# Substitutions in a minibinder against a CENP-V/GFA domain-containing protein

The target is a CENP-V/GFA domain-containing protein from Orbiliaceae.

Target sequence: MSNPTPLQATCLCRTNTIQIPTTLPLTAHVCHCTTCRTSHGTLFAMHTDLEVLPFSESSPPSTFRVYQSSQDSGKAYFCGTCGTYMFASYFYMREGARHEGFCVSTGCVSLSDSYKSENPTTKLEDVLSVDFHCIIKDTIDGGASPWAGDWSKETQVQFHGNWEEPPMPSQEDAEELGRKYVYPAGRKELDGWCRCKNVKVRITREDTTKKYKTGVCACDSCRLATGTDVATYTWVPRDNAFFVTKSENGEEQIQEWPTIWDDATKAKFGNMIVFESTPGKVVWGACGTCGARIFYQRYGKTFNNGKDLVEPLTALFGADDTQGIMHLDFLDWAVSEDGIYWAEEAEKAGRAGIMTRNVNLMYQKWVKGLQSRA

Starting binder: MSELISSAKNHHDRYAMEEIMMEFAKQKGMDLDISESEIGLNLNITQEQFEEFLNMDDSEESLEKLIKKYFAK

A model of the two together, with the target as the first chain:
């Protein structure tokens, strides 16, 4: 009998379920760079390193869409049905030579069914670990870095602000970025966009003292929708959320956030991939060009006061490295009873040791620390 | 209904489970024990209850039994 292929990757809709022939264990890295954040719609990306893609880049599965920012860039592969960003190729320089790298979005990865059958006590977290965080300083306010990684010396995880500097020595260094950052005064609008900028969203407020609740979720659907083990959402009244389009002459046009996503609506807003994960009830939106996760929407869901609720992905806002990304002047970072939402799902899936167990603990410490800022 | 159940299970969406149970209860005239949560779940679905939903068959009979067991007044 041949040895079973140990890993598989799947998108949210499962149309792309791909066996990954590789050897275990594997490592993943967490990238905070602007490109990675806008590519997934997450505060950081999690990428599991592969020696090769499980398909030919010259003939990828027809179920993927492919985004390439230029002829000389690597490629992003996302599901054409649900929008999940699953694989990438990229280029890097080492010792003056150009090299090609490959990865799978860590949130899409699981142990294959055949491997689990032969190894029933093995968890994904036993064979997959994070070895470093990179490009933290693209998040000029420190972003999620204070809570996204395990800064304890026992883990040996390295934290790189950028590749030109030595690793950051402590969590306090990441927190200092946030303490030093000053948001613009009096903001009544917050803009966000996907990697390719074909989709632009805006949220607004009339009262600059009001903040929108924002939270971190570790549920299975969030993980599979974004390719990242945690996702972050801002809860916004639909009346305060908009898409921004450009007319033929380049003039910005503010568009009401849709109550329903029919074909005309999808085409109007960046050829949005809108996947009905629960027909007529729940939809997920992604940019049709680059695969960035844009929103989660429950049709007819309201706040307690009866206003419609929409959930853009928080990481899109201010997603060029000229602004801090946590928007502490605009967003109220919520702590659930146990830290982040649905951390139990990651424990039950045997993956919490990769990231979410640490995030669940460190995020609530970070939120409490916000009260000590002057 | 069976298609909605199958979809929510296939996508592991606890919030979709809530939407489906509320729709079913409305159609059948059942009163649910609903909490008022502005952000989280209104039915307070625990991990164990969600796993029971994921493991049941896709029938309306199984859904009704689950609702009566945990969520009906």
């Amino acid at each position: 009998m041949s040895n079973p292929t140990p890993l598989q990757a799947t998108c949210l809709c499962r149309t792309n379920t791909i066996q990954i022939p590789t050897t275990l264990p594997l490592t993943a890295h967490v990238c905070h760079c602007t490109t990675c954040r806008t590519s997934h719609g997450t505060l950081f990306a999690m990428h599991t390193d592969l020696e090769v893609l499980p398909f030919s880049e010259s003939s990828p599965p027809s179920t993927f869409r492919v985004y390439q920012s230029s002829q000389d860039s690597g490629k992003a592969y996302f599901c054409g049905t649900c929008g999940t960003y699953m694989f990438a190729s990229y280029f890097y320089m080492r010792e003056g030579a150009r090299h090609e790298g490959f990865c799978v979005s860590t949130g899409c990865v699981s142990l294959s069914d055949s491997y689990k059958s032969e190894n029933p006590t093995t968890k994904l977290e036993d064979v997959l670990s994070v070895d470093f965080h990179c490009i933290i300083k693209d998040t000029i306010d420190g972003g999620a870095s204070p809570w996204a990684g395990d800064w304890s010396k026992e883990t040996q995880v390295q934290f790189h602000g950028n590749w030109e500097e030595p690793p950051m020595p402590s969590q306090e260094d990441a927190e200092e970025l946030g303490r030093k950052y000053v948001y613009p005064a009096g903001r009544k609008e917050l803009d966000g966009w996907c990697r390719c900028k074909n989709v632009k969203v805006r949220i607004t407020r009339e009262d600059t003292t009001k903040k929108y609740k924002t939270g971190v979720c570790a549920c299975d659907s969030c993980r599979l929708a974004t390719g990242t083990d945690v996702a972050t959402y801002t809860w916004v009244p639909r009346d305060n959320a908009f898409f921004v389009t450009k007319s033929e002459n380049g003039e910005e046009q503010i568009q009401e956030w849709p109550t329903i996503w029919d074909d005309a609506t999808k085409a109007k807003f960046g050829n949005m991939i809108v996947f009905e994960s629960t027909p007529g009830k729940v939809v997920w939106g992604a940019c049709g060009t680059c695969g960035a996760r844009i929103f989660y929407q429950r049709y007819g869901k309201t706040f307690n006061n009866g206003k419609d609720l929409v959930e853009p992905l928080t990481a899109l806002f201010g997603a060029d490295d000229t602004q801090g990304i946590m928007h502490l002047d605009f967003l109220d970072w919520a702590v659930s009873e146990d830290g982040i939402y649905w951390a139990e799902e990651a424990e039950k899936a045997g993956r919490a040791g990769i990231m979410t167990r640490n995030v669940n603990l460190m995020y609530q410490k970070w939120v409490k620390g916000l009260q000590s800022r002057a | 209904m069976s298609e909605l159940i199958s979809s929510a299970k296939n996508h592991h969406d606890r919030y979709a489970m809530e939407e489906i149970m509320m729709e079913f209860a409305k159609q059948k005239g059942m009163d649910l024990d609903i909490s008022e949560s502005e952000i989280g779940l209104n039915l307070n679905i625990t991990q164990e209850q969600f796993e029971e939903f994921l493991n049941m068959d896709d029938s309306e009979e199984s859904l009704e039994k689950l609702i009566k067991k945990y969520f009906a007044k």

None of these binders has been made or tested; all structures and binding effects are computed predictions.

## 1. Position 10

The binder's Asn10 hydrogen-bonds to target Arg14 through both backbone and side chain. Would lysine in place of Asn10 make the binder better?

Result: Probably, yes, by a large predicted margin. Lysine keeps the backbone bond and lies against target Arg14, packing that apparently outweighs their like charges. This becomes the working design.

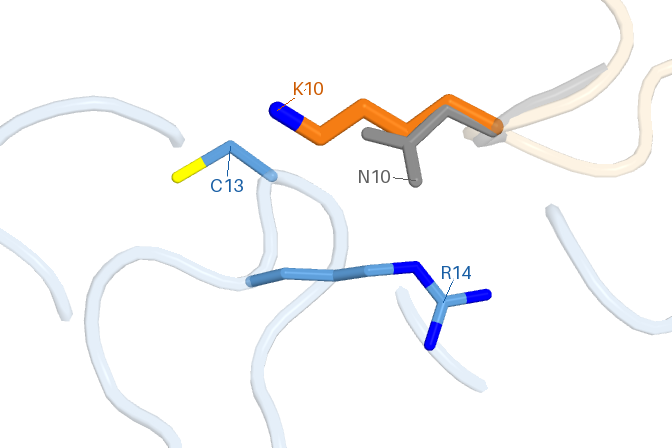
Lysine (orange) in place of Asn10 (gray), with target Cys13 and Arg14 (blue). In every panel, a dashed line is a polar contact in that particular model; a bond that most other predictions lack is treated as absent in the text.

## 2. Positions 7 and 41

Binder Ser7 grazes target residues 277–279, and binder Leu41 makes a backbone hydrogen bond to target Lys301. Does binding increase, decrease or stay unchanged with leucine in place of Ser7 and arginine in place of Leu41?

Result: Predicted binding decreases sharply, and neither is kept. Leu7 meets target Pro279 and Arg41 adds a backbone bond to target Asn304. Meanwhile, binder His11 loses target Leu12, and binder Asp13 switches from target Tyr296 to Ser277, disturbances that may outweigh the gains.

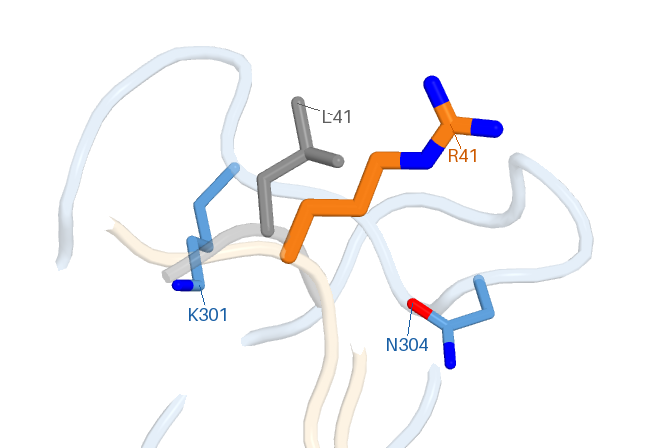
Arginine in place of Leu41, with target Lys301 and Asn304.

## 3. Positions 12 and 20

Binder His12 touches and hydrogen-bonds to target Asp220, while binder Ile20 rests on target Thr278. With arginine in place of His12 and valine in place of Ile20, is binding tighter or looser than the working design's?

Result: Tighter, as modelled, and both carry forward. Arg12 forms a salt bridge with Asp220, despite the target's positive Arg14 nearby, while Val20 only brushes Thr278. The bridge is a plausible cause, but neither substitution is tried alone.

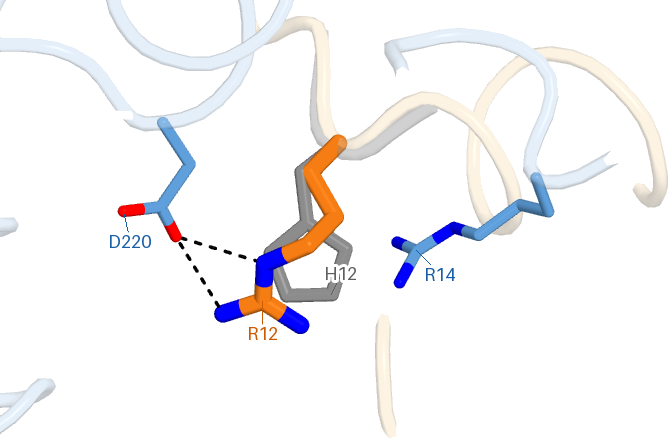
Arginine in place of His12, with target Arg14 and Asp220.

## 4. Positions 18 and 19

Binder Glu18 and Glu19 both form salt bridges with target Arg298, and Glu19 also touches target Lys281. Which binds more strongly, the working design or a variant with isoleucine in place of Glu18 and alanine in place of Glu19?

Result: The working design is predicted to be far stronger, and stays. Ile18 hardly reaches Arg298, and Ala19 retains only the Lys281 contact. Binder Glu36 pairs with Arg298 instead, which seemingly cannot replace the lost bridges.

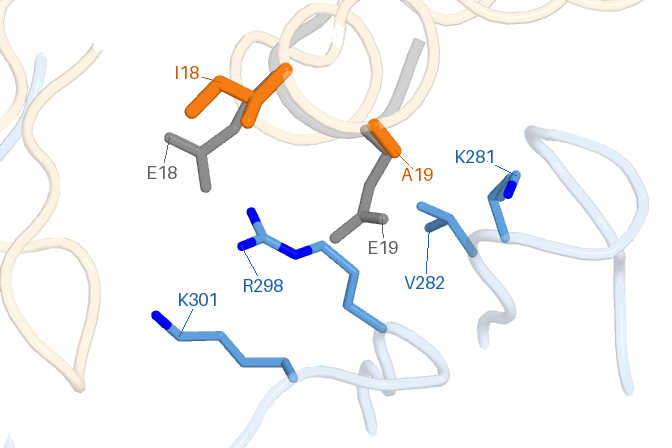
Isoleucine in place of Glu18 and alanine in place of Glu19, with target Lys281, Arg298 and Lys301.

## 5. Position 38

Glu38, in a binder loop, forms a salt bridge with target Lys213. Would isoleucine in its place improve the binder?

Result: Probably not; it is predicted to be worse and is dropped. Ile38 finds no lasting contact, and neighboring Ile39 also loses Lys213, suggesting that the charge pair holds this loop in position.

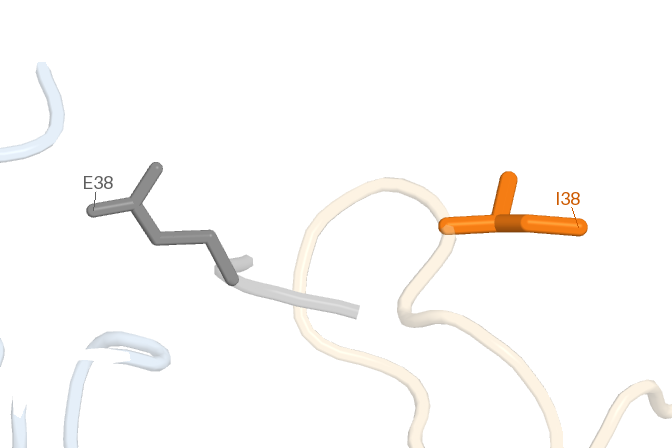
Isoleucine in place of Glu38, with the old binder laid onto the new pose and no target residue near enough to draw.

## 6. Position 16

Ala16, in the binder's second helix, sits against target Thr278. How does glutamate in place of Ala16 affect binding?

Result: Predicted binding falls steeply, so alanine stays. The variant cannot be placed reliably on the target, leaving its contacts unknown. A larger, charged side chain may simply not fit here.

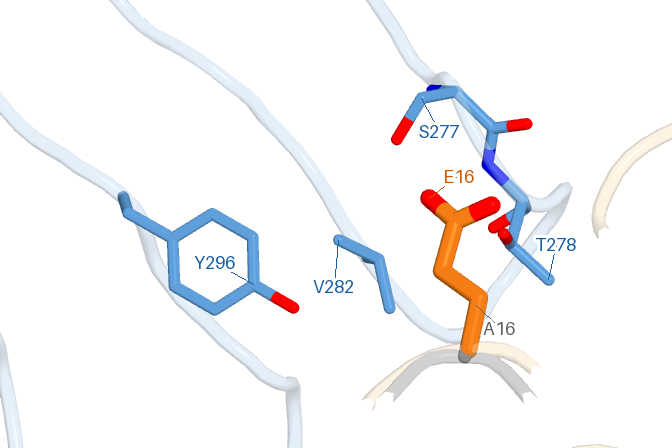
Glutamate in place of Ala16, laid onto the earlier design's pose, with target Ser277, Thr278, Val282 and Tyr296.

## 7. Position 15

Binder Tyr15 lies against target Arg298 and Trp342 and hydrogen-bonds to the latter. Does serine in place of Tyr15 give a tighter or a looser binder?

Result: Looser, by prediction, so tyrosine remains. Serine still touches Arg298 but loses Trp342, probably because it lacks the ring's reach and surface.

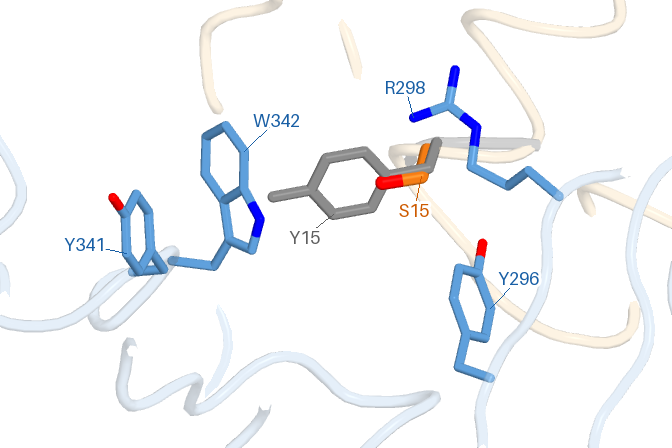
Serine in place of Tyr15, with target Tyr296, Arg298, Tyr341 and Trp342.

## 8. Positions 19 and 51

Binder Glu19 touches target Lys281 and pairs with target Arg298; binder Glu51 rests on target Lys348. Which ranks higher, the working design or a variant with tyrosine in place of Glu19 and lysine in place of Glu51?

Result: The working design stays, with much stronger predicted binding. The variant yields no trustworthy bound structure. Removing acids beside positive target residues may be responsible, though the two effects cannot be separated.

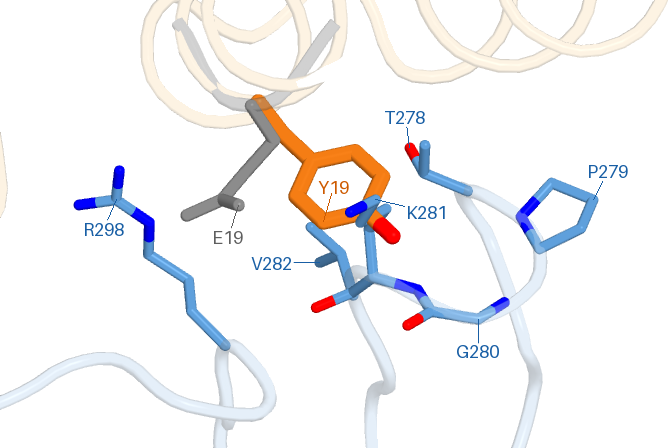
Tyrosine in place of Glu19, laid onto the earlier design's pose, with target Thr278, Lys281 and Arg298.

## 9. Positions 14 and 35

The binder's own Arg14 touches target Trp342 and forms a salt bridge with target Glu345; binder Ser35 has no stable target contact. Would proline in place of Arg14 and lysine in place of Ser35 make the binder better?

Result: Probably, yes; predicted binding improves and both are kept. Pro14 nestles against target Cys219 and Trp342, binder His11 gains a backbone bond to target Ser221, and Lys35 finds no steady partner. Proline may suit the start of the second helix, although its contribution is not isolated.

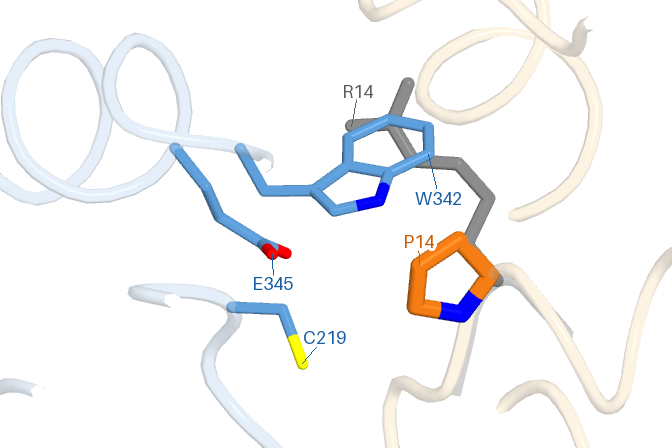
Proline in place of binder Arg14, with target Cys219, Trp342 and Glu345.

## 10. Positions 18 and 40

Binder Glu18 now bridges target Arg298 and Lys301, while binder Gly40 skims the target's 301–304 loop. Do aspartate in place of Glu18 and isoleucine in place of Gly40 raise binding, lower it or leave it unchanged?

Result: They lower predicted binding greatly and are discarded. Asp18 pairs only with Lys301, and Ile40 presses on target Phe303. The shorter acid, new bulk beside the loop, or both could be responsible.

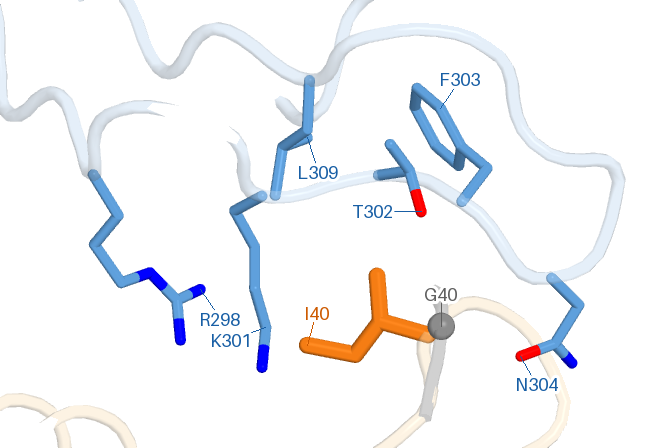
Isoleucine in place of Gly40, with target Lys301, Thr302, Phe303 and Asn304.

## 11. Position 18

Binder Glu18 still pairs with target Arg298 and Lys301. Is binding tighter or looser with lysine in place of Glu18?

Result: It is expected to be looser, so glutamate stays. Lys18 sits near both positive residues, probably turning attraction into repulsion, even though binder Glu36 picks up salt bridges to them.

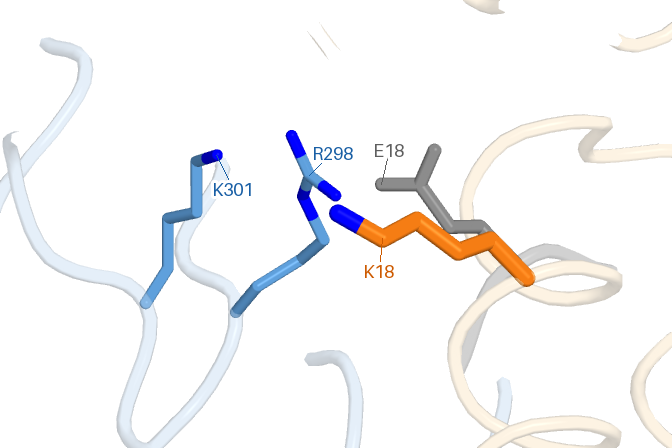
Lysine in place of Glu18, with target Arg298 and Lys301.

## 12. Positions 8 and 10

Binder Ala8 scarcely meets target Thr278, while binder Lys10 lies along target Arg14 and bonds to it through the backbone. Which binds more strongly, the working design or a variant with arginine in place of both Ala8 and Lys10?

Result: The working design is computed to be stronger and is retained. Arg8 makes no persistent contact, and Arg10 keeps only the backbone bond. The lost packing may contribute, as may binder His11 losing its bonds to target Ser221 and Ser277.

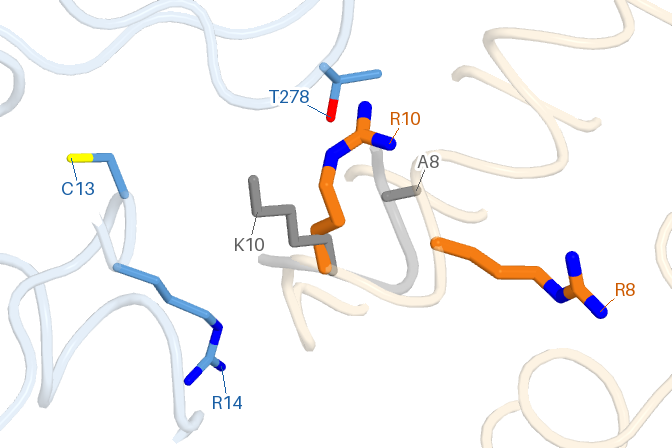
Arginine in place of Ala8 and Lys10, with target Cys13, Arg14 and Thr278.

## 13. Positions 10 and 50

Binder Lys10 rests on target Arg14, and Phe50, in the binder's third helix, on target Trp342 and Glu345. Would aspartate in place of Lys10 and arginine in place of Phe50 help?

Result: Probably not; predicted binding is worse and neither is adopted. Asp10 retains only the backbone bond, while Arg50 touches Trp342 and forms a salt bridge with Glu345. Lost packing at either position may outweigh the complementary charges.

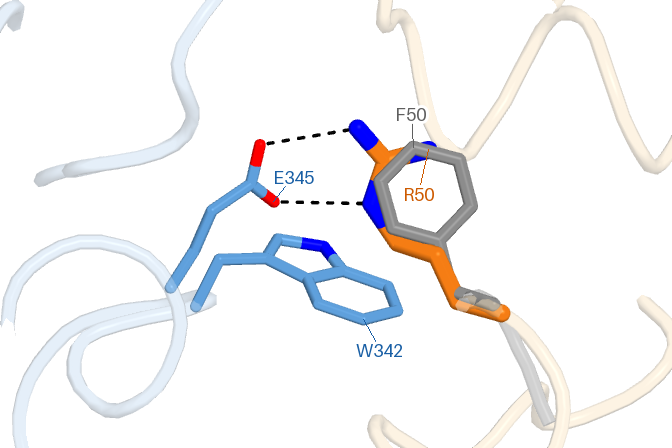
Arginine in place of Phe50, with target Trp342 and Glu345.

## What does this target want from a binder?

The best design is variant 9, predicted to bind far better than the start. It carries Lys10, Arg12, Pro14, Val20 and Lys35.

Final sequence: MSELISSAKKHRDPYAMEEVMMEFAKQKGMDLDIKESEIGLNLNITQEQFEEFLNMDDSEESLEKLIKKYFAK

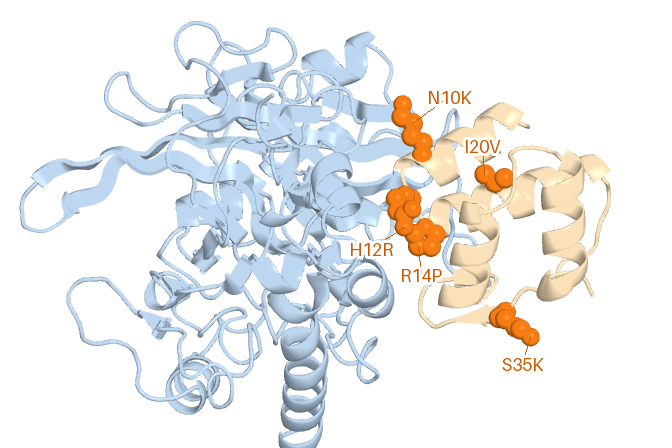
The final complex, with the target pale blue, the binder pale orange and side chains that differ from the start as orange spheres.

The predictions favor binder acids facing the target's positive residues: Glu18 and Glu19 at Arg298, and Glu38 at Lys213. They also favor close packing, with binder Lys10 along target Arg14, aromatic Tyr15 on target Trp342 and small Ala16 against target Thr278. Binder Arg12 at target Asp220 and Pro14 at target Cys219 and Trp342 look suitable, although each arrives with a second substitution.

The predictions argue against reversing the charge at binder position 18, removing it at 38, shrinking Tyr15 or putting a large acid at 16. Less certainly, the paired substitutions warn against bulk at binder position 40 and against gaining contacts at the expense of those made by binder His11 and Asp13.